# Antibody Fv variants against a Tetragenococcus DUF4365 domain-containing protein

The starting design was a 225-residue antibody Fv that sat across strands and adjoining loops of its target, a DUF4365 domain-containing protein from Tetragenococcus.

Target sequence: MLTTSIISVQIRKVFYPFIIAKAKDGHYLYLSLTSKERKDSVFWEVMLRISEANLWLPLDKNTYQLLESDWLSV

Starting design: VH: QITLKESGPTLVKPTQTLTLTCTFSGFSVSSANLLASWIRQPPGKALEWLASILGGDIKSYNPSLKSRLTVTKDTSKNQVVLTMTNMDPVDTATYYCARFDVLAYDYWGQGTLVTVSS VL: DIQMTQSPSSLSTSVGDRVTITCRASQDISNYLAWYQQKPGKAPKLLIYDATTLQSGVASRFSGSGSGTDFTFTISSLQPEDVATYFCQQSDNLPFTFGQGTKLEIK

The two are predicted to dock like this:
Amino acid sequence: MLTTSIISVQIRKVFYPFIIAKAKDGHYLYLSLTSKERKDSVFWEVMLRISEANLWLPLDKNTYQLLESDWLSV
Amino acid sequence: QITLKESGPTLVKPTQTLTLTCTFSGFSVSSANLLASWIRQPPGKALEWLASILGGDIKSYNPSLKSRLTVTKDTSKNQVVLTMTNMDPVDTATYYCARFDVLAYDYWGQGTLVTVSS
Amino acid sequence: DIQMTQSPSSLSTSVGDRVTITCRASQDISNYLAWYQQKPGKAPKLLIYDATTLQSGVASRFSGSGSGTDFTFTISSLQPEDVATYFCQQSDNLPFTFGQGTKLEIK
Repeated sequence: MLTTSIISVQIRKVFYPFIIAKAKDGHYLYLSLTSKERKDSVFWEVMLRISEANLWLPLDKNTYQLLESDWLSV
Repeated sequence: QITLKESGPTLVKPTQTLTLTCTFSGFSVSSANLLASWIRQPPGKALEWLASILGGDIKSYNPSLKSRLTVTKDTSKNQVVLTMTNMDPVDTATYYCARFDVLAYDYWGQGTLVTVSS
Repeated sequence: DIQMTQSPSSLSTSVGDRVTITCRASQDISNYLAWYQQKPGKAPKLLIYDATTLQSGVASRFSGSGSGTDFTFTISSLQPEDVATYFCQQSDNLPFTFGQGTKLEIK
């Protein structure tokens, strides 16, 4: 079995330039955002919509980065 | 046990640059989950947020002071550093460092009074 | 910026009395509000976060209520050690902003 580096999180709070997420085990963490994500106004609108809808997102548990394509598919 | 301590000069002349250091114990400034902030309180007045830094190198500044502020971290000393340029007597305040938990400031340093005077 | 307005600015009352302090935000901040206690010469101490949740180790006589724009902080029965300045803080958006504080004294 390959090592799993992905955890599921919900977006708990968005306050530019920071995003707080909650993992299934209940702990909170800050997302590590790329320069592209930080500068993209559509990204921030999508994050707010994802937060409002209480959707789960995959996150790399070692880097705390969103997988590049996942927020685009929402 | 997490503790924070501010250090730096207590007297600064107008136009000089202030450098304040916040030393963390019990928590690493290298952590990706560290959101550290600088907050000041002029005598008898409300607290004012100055700057925050996330362990992952994301920073934010109070827009009214942004041109004068720089926040950095020094991982070798487990410190967060604030630099504020062109000091003026109106900047006289107690300067705090604090850790923002997910929802609030749960750990504060004791504060350091900085007086700006000729 | 979100303005936080506290009322009253000062309050003098007796041990055992119920104390009520209000905080109003200039826009909807949901429940992203904290209450702090600050004694002279000391750093603020977190009492309540998420508007209503008591911080660990804080006495149960402290409570908070409200959401949106109007928030209330209550001490159910004032104790001598509660003499301090109390203030709210919104954490909905940067810059984080603080109420001007309410100075609480005992008669």

Numbering is sequential along each chain, and antibody residues are marked heavy or light. Heavy Leu35, Ser52, Leu54, Ile58 and Ser60 gathered around target Phe18, together with light Leu94. Light Leu94 and Phe96 covered target Phe15, while heavy Val102 lay against target Ile20 and Tyr28. Light Asp50 and Asp92 formed salt bridges with target Arg12 and Lys13, respectively. All structures and outcomes here are computed predictions, unverified by measurement.

Each design was compared with its parent, the best design up to that point.

(1) Heavy Ser60Met rendered the antibody less potent in predicted binding. The small CDR-H2 serine had rested against target Pro17 and Phe18. Methionine may have been too long for that space, but the variant could not be placed reliably, so its contacts were unknown.

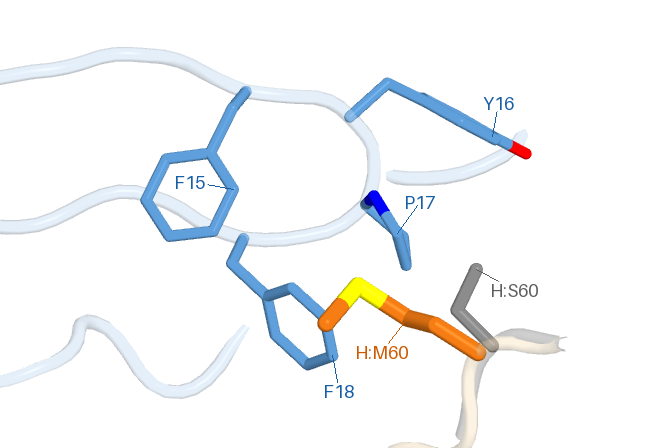
Heavy Ser60Met overlaid on the parent's pose, with the old side chain gray, the new one orange, and target Phe15, Tyr16, Pro17 and Phe18 blue. Here and below, any dashes link polar atoms that lie close in one sampled model; only those that persist from model to model count as bonds in the text.

(2) For light Phe96Lys, the call was that predicted binding went sharply down. In the parent, this CDR-L3 ring met target Phe15. No dependable pose emerged for the variant, although trading an aromatic partner for a charge beside a nonpolar ring would plausibly be costly.

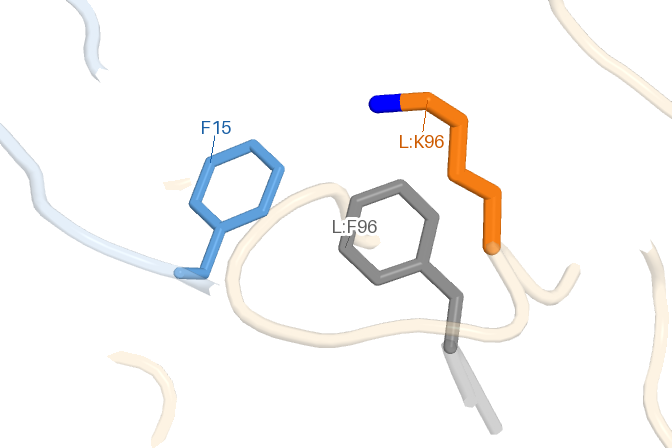
Light Phe96Lys beside target Phe15.

(3) Modelled engagement of the target by the heavy Val102Phe variant intensified greatly. At this CDR-H3 position, phenylalanine kept valine's contacts with target Ile20 and Tyr28 and extended to Leu29 and Tyr30. Heavy Leu103 also reached target Tyr28, while heavy Asn33 lost its contact with target Leu29 and its hydrogen bond to the Tyr30 backbone. Broader coverage of the hydrophobic strand surface probably outweighed those losses. This design became the parent.

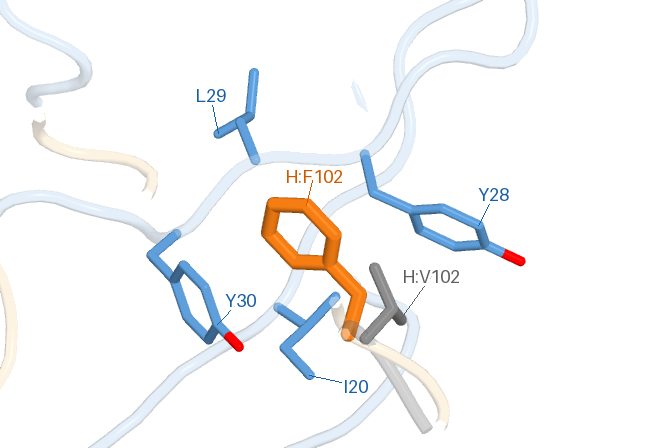
Heavy Val102Phe with target Ile20, Tyr28, Leu29 and Tyr30.

(4) The computed effect of heavy Leu35Ala on binding, judged against the parent, was a reduction. The CDR-H1 leucine had spanned target Phe15, Phe18 and Tyr30, whereas alanine reached only Tyr30. Heavy Phe102 also lost target Leu29 and Tyr30. New contacts from heavy Ile58 and Leu103 apparently could not make up for a gap among the aromatic rings.

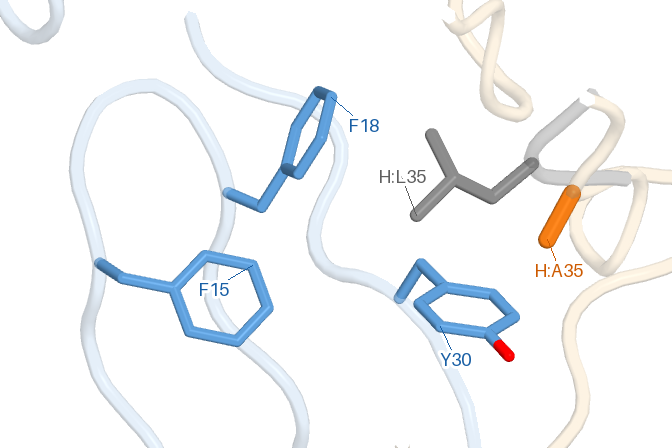
Heavy Leu35Ala among target Phe15, Phe18 and Tyr30.

(5) The sequence containing heavy Phe102Ile was predicted to bind the target much more loosely. Isoleucine only grazed target Tyr28, where phenylalanine had covered Ile20 and Tyr28 through Tyr30. Heavy Asn33 and Leu103 gained contacts, but heavy Leu35 lost target Phe15. Hydrophobicity alone seemed insufficient here without the reach and flat face of a ring.

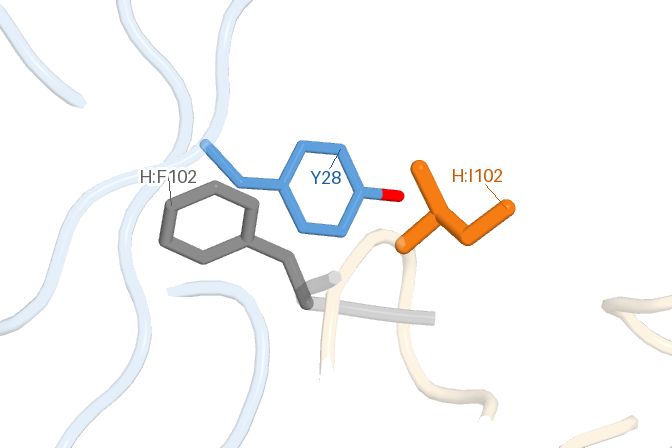
Heavy Phe102Ile near target Tyr28, with the parent overlaid on the variant's pose.

(6) Together, heavy Ala32Trp, heavy Phe102Lys and light Asn93Met strongly destabilized the modelled complex. The CDR-H1 tryptophan added target Leu29 and Tyr30 to alanine's contact with Tyr64, while the lysine retained only target Tyr28. Light residue 93 brushed target Phe15 both before and after. Loss of the heavy Phe102 ring was a likely contributor, given design 5, but the mutations were not tested separately.

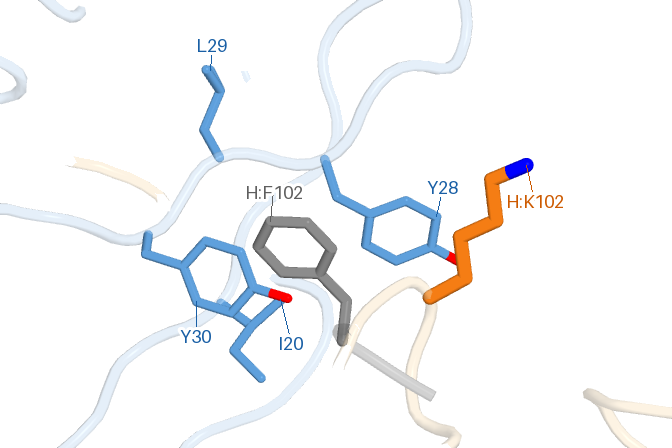
Heavy Phe102Lys with target Ile20, Tyr28, Leu29 and Tyr30.

(7) Light Leu94Ile was predicted to make the antibody far less potent at binding the target. Both isomers contacted target Phe15 and Phe18 from CDR-L3, and the only loss was between heavy Leu35 and target Phe15. Branching closer to the backbone may have disturbed the fit, but the contacts did not explain so large an effect.

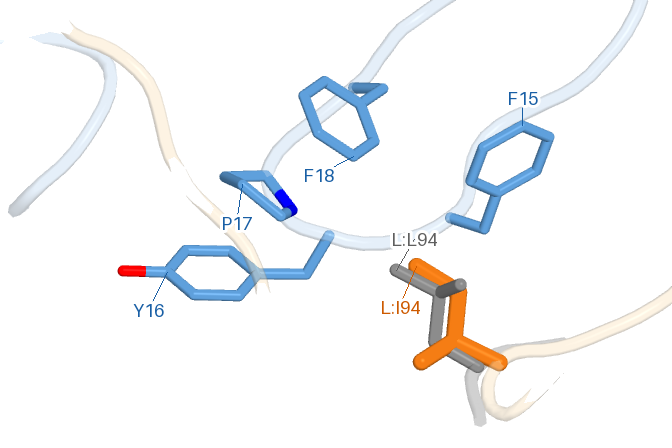
Light Leu94Ile beside target Phe15, Tyr16, Pro17 and Phe18.

(8) For heavy Leu103Phe, predicted binding was up. The new CDR-H3 ring kept leucine's contact with target Tyr28 and added Arg12, and heavy Ile58 gained target Leu33. An aromatic face can lie against both a tyrosine ring and the flat end of an arginine, which may have suited this site. The mutation was carried forward alongside heavy Phe102.

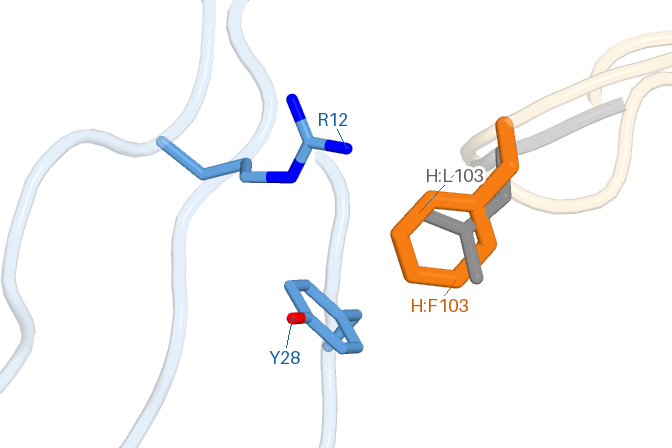
Heavy Leu103Phe with target Arg12 and Tyr28.

(9) Computed engagement of the target by the light Asp92Asn variant persisted essentially unchanged. The CDR-L3 aspartate had held target Lys13 through a salt bridge and a backbone hydrogen bond, whereas asparagine only skimmed Lys13, Val14 and Phe15. Light Ser91 took up hydrogen bonding to that lysine, which may have compensated. The parent was retained.

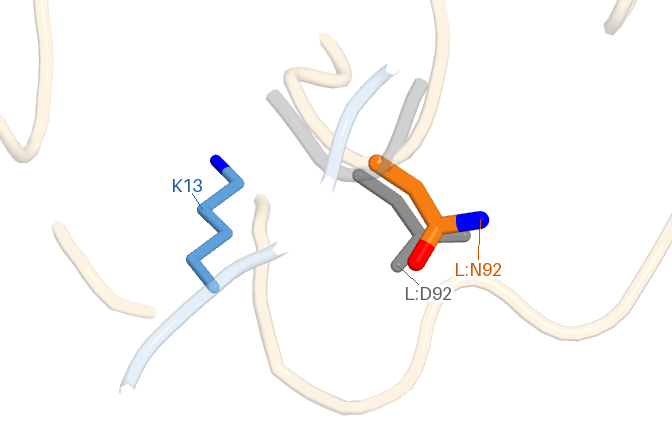
Light Asp92Asn beside target Lys13.

(10) Relative to the parent, the expected effect of heavy Phe100Gln was a reduction in binding. The backbone at this CDR-H3 position remained hydrogen-bonded to target Tyr30, and new hydrogen bonds joined heavy Asn33 to the target Tyr30 backbone and light Tyr32 to target Arg12. These contacts did not account for the decline, although the ring may have helped support the loop.

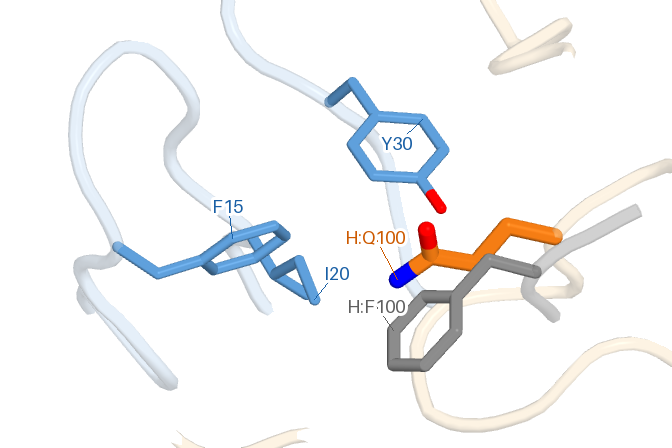
Heavy Phe100Gln with target Phe15, Ile20 and Tyr30.

(11) The design containing heavy Leu54Tyr bound far more loosely in the model. The CDR-H2 tyrosine preserved contact with target Phe18 and Tyr30, reached Leu31, and hydrogen-bonded to the backbone of Tyr30 and Leu31. Only the contact of heavy Leu35 with target Phe15 was lost, leaving the result largely unexplained. Extra bulk or the cost of burying a hydroxyl may have outweighed the new bonds.

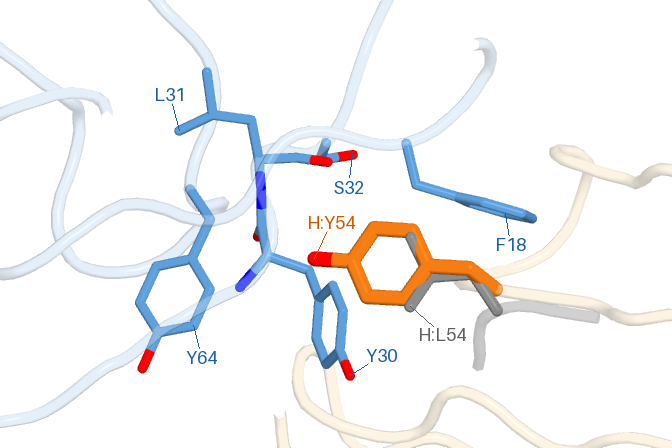
Heavy Leu54Tyr with target Phe18, Tyr30, Leu31, Ser32 and Tyr64.

(12) The predicted outcome of heavy Ser52Phe, heavy Ser60Asp and light Tyr32Met was a greatly destabilized complex. In CDR-H2, the phenylalanine reached target Pro17 as well as Phe18, while the aspartate lost steady contact with both. In CDR-L1, methionine met target Phe15 where tyrosine had met Lys13. Light Asp50 gained a salt bridge to target Lys13, but heavy Ile58 lost target Phe18 and Leu33, and heavy Leu35 lost target Phe15. Bulk and charge may have disrupted the hydrophobic patch, though no single mutation could be blamed.

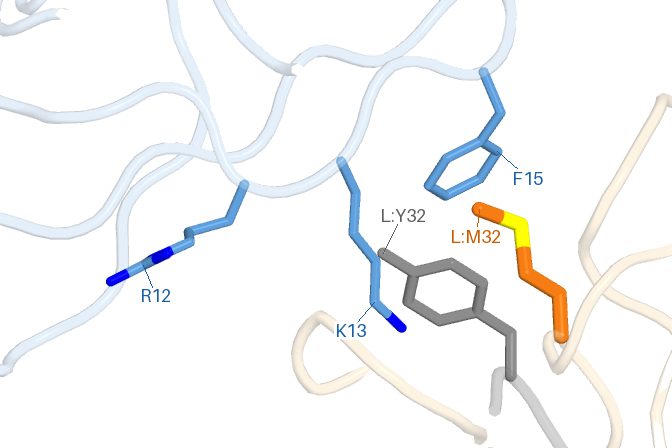
Light Tyr32Met near target Arg12, Lys13 and Phe15.

(13) Heavy Leu35Ala, now in the parent carrying heavy Phe103, left the antibody much less potent in computed binding. Alanine again kept target Tyr30 and gave up Phe15 and Phe18, and heavy Ile58 lost Arg38 on a target helix. The agreement with design 4 suggested that leucine filled important space in both backgrounds.

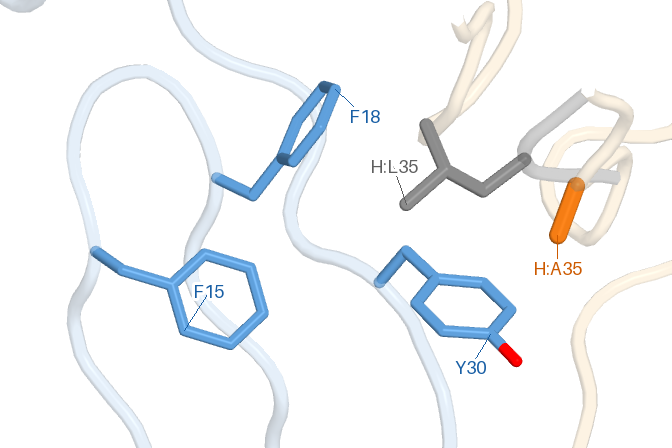
Heavy Leu35Ala with target Phe15, Phe18 and Tyr30.

(14) For heavy Asn33Asp, Ser52Arg and Phe103Leu combined, the prediction was that binding fell steeply. In the parent, the CDR-H1 asparagine lightly touched target Tyr28 through Tyr30 and Tyr64, the serine adjoined target Phe18, and the phenylalanine met target Arg12 and Tyr28. The variant's placement was too uncertain to assign contacts. Reversing design 8 and adding charges near aromatic residues could each have contributed.

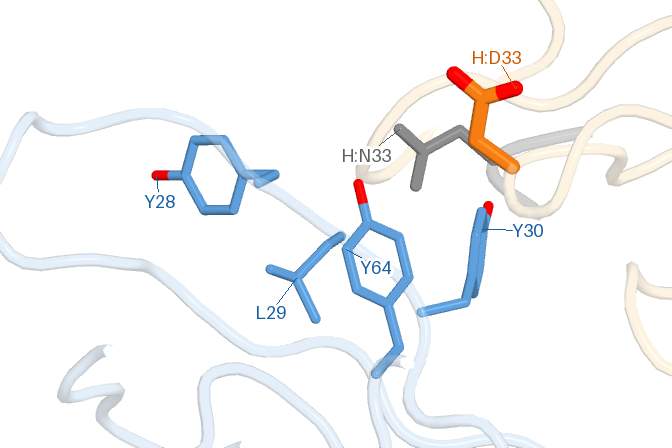
Heavy Asn33Asp overlaid on the parent's pose, near target Tyr28, Leu29, Tyr30 and Tyr64.

(15) Predicted engagement by the heavy Phe102Val variant waned greatly. Valine held target Ile20 and Tyr28 but fell short of Leu29 and Tyr30. The backbone hydrogen bond from heavy Phe100 to target Tyr30 and the salt bridge from light Asp92 to target Lys13 also disappeared, although light Ser91 gained a backbone hydrogen bond to that lysine. This reversal of design 3 supported the inferred need for a large ring.

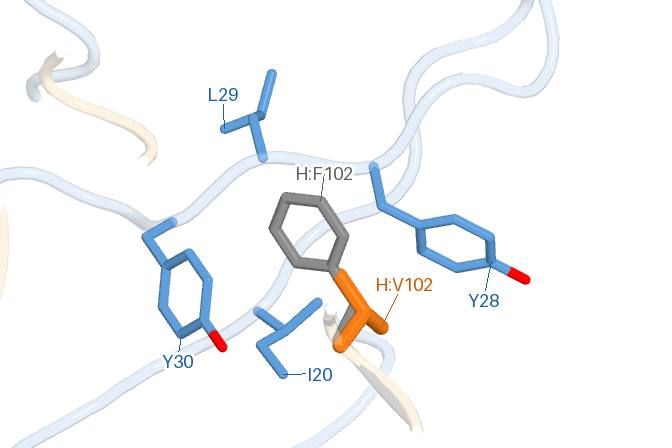
Heavy Phe102Val with target Ile20, Tyr28, Leu29 and Tyr30.

(16) The modelled effect of heavy Phe103His on binding was about neutral. Histidine stayed against target Tyr28 but lost Arg12, and light Ser91 replaced light Asp92 in bonding to target Lys13. Read with design 8, this suggested that a flat ring at this position mattered more than the arginine contact itself. The parent kept its phenylalanine.

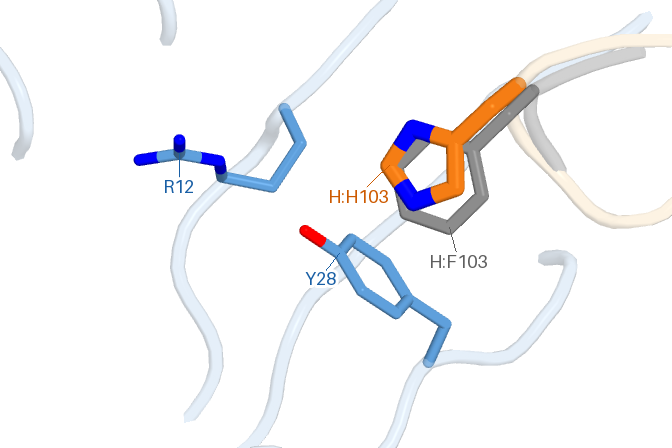
Heavy Phe103His with target Arg12 and Tyr28.

(17) The sequence containing heavy Leu54Ile, Gly56Ser and Lys59Glu, all in CDR-H2, was predicted to bind more tightly. Isoleucine maintained contact with target Phe18 and Tyr30, and serine met target Ser32 where glycine had lacked a steady partner. Heavy residue 59 remained at the fringe of target Pro17 and Phe18. Elsewhere, heavy Ala32 formed a backbone-to-backbone hydrogen bond with target Tyr30 as heavy Phe100 lost its bond to that residue. Heavy Phe103 gained target Lys13 and Ile20, while heavy Phe102 released target Ile20 and Leu29. The benefit may have come from this resettling and could not be assigned to one mutation. All three were kept.

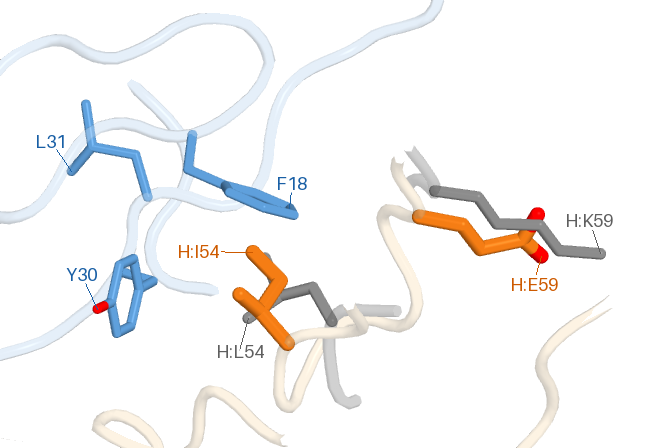
Heavy Leu54Ile and Lys59Glu with target Phe18, Tyr30 and Leu31.

Design 17 was the best overall, with a confidently modelled interface and far better predicted binding than the start. It carried heavy Leu54Ile, Gly56Ser, Lys59Glu, Val102Phe and Leu103Phe, and its light chain was unchanged.

Final design: VH: QITLKESGPTLVKPTQTLTLTCTFSGFSVSSANLLASWIRQPPGKALEWLASIIGSDIESYNPSLKSRLTVTKDTSKNQVVLTMTNMDPVDTATYYCARFDFFAYDYWGQGTLVTVSS VL: DIQMTQSPSSLSTSVGDRVTITCRASQDISNYLAWYQQKPGKAPKLLIYDATTLQSGVASRFSGSGSGTDFTFTISSLQPEDVATYFCQQSDNLPFTFGQGTKLEIK

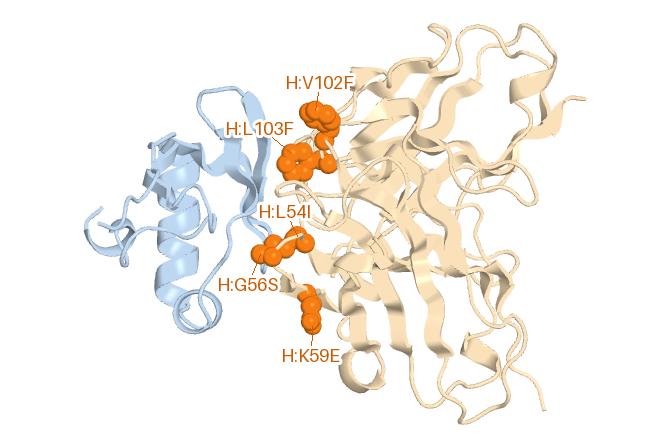
The whole final complex, with the target pale blue, the antibody pale orange, and side chains that differ from the start as orange spheres.

The predictions favored a binder that presented aromatic rings to the target's strands around Ile20 and Tyr28. Phenylalanine at heavy 102 gave the largest benefit and far outperformed valine or isoleucine. Heavy 103 did best with a ring, either phenylalanine or histidine, and heavy 100 preferred phenylalanine to glutamine.

Around target Phe15, Phe18 and Tyr30, they favored closely fitted nonpolar side chains: leucine at heavy 35 and light 94, phenylalanine at light 96, and leucine or isoleucine at heavy 54. Small serines remained preferable at heavy 52 and 60, although heavy 52 was varied only in combinations. Heavy Ile54, Ser56 and Glu59 were supported as a set, and the salt bridge from light Asp92 to target Lys13 appeared replaceable by hydrogen bonds.

The changes to avoid, by these predictions, were shrinking heavy 35 or 102, enlarging heavy 54 to tyrosine or heavy 60 to methionine, exchanging light Leu94 for isoleucine, and replacing the ring at light 96 with a positive charge. Across this largely hydrophobic site, side-chain shape appeared to matter more than added hydrogen bonds.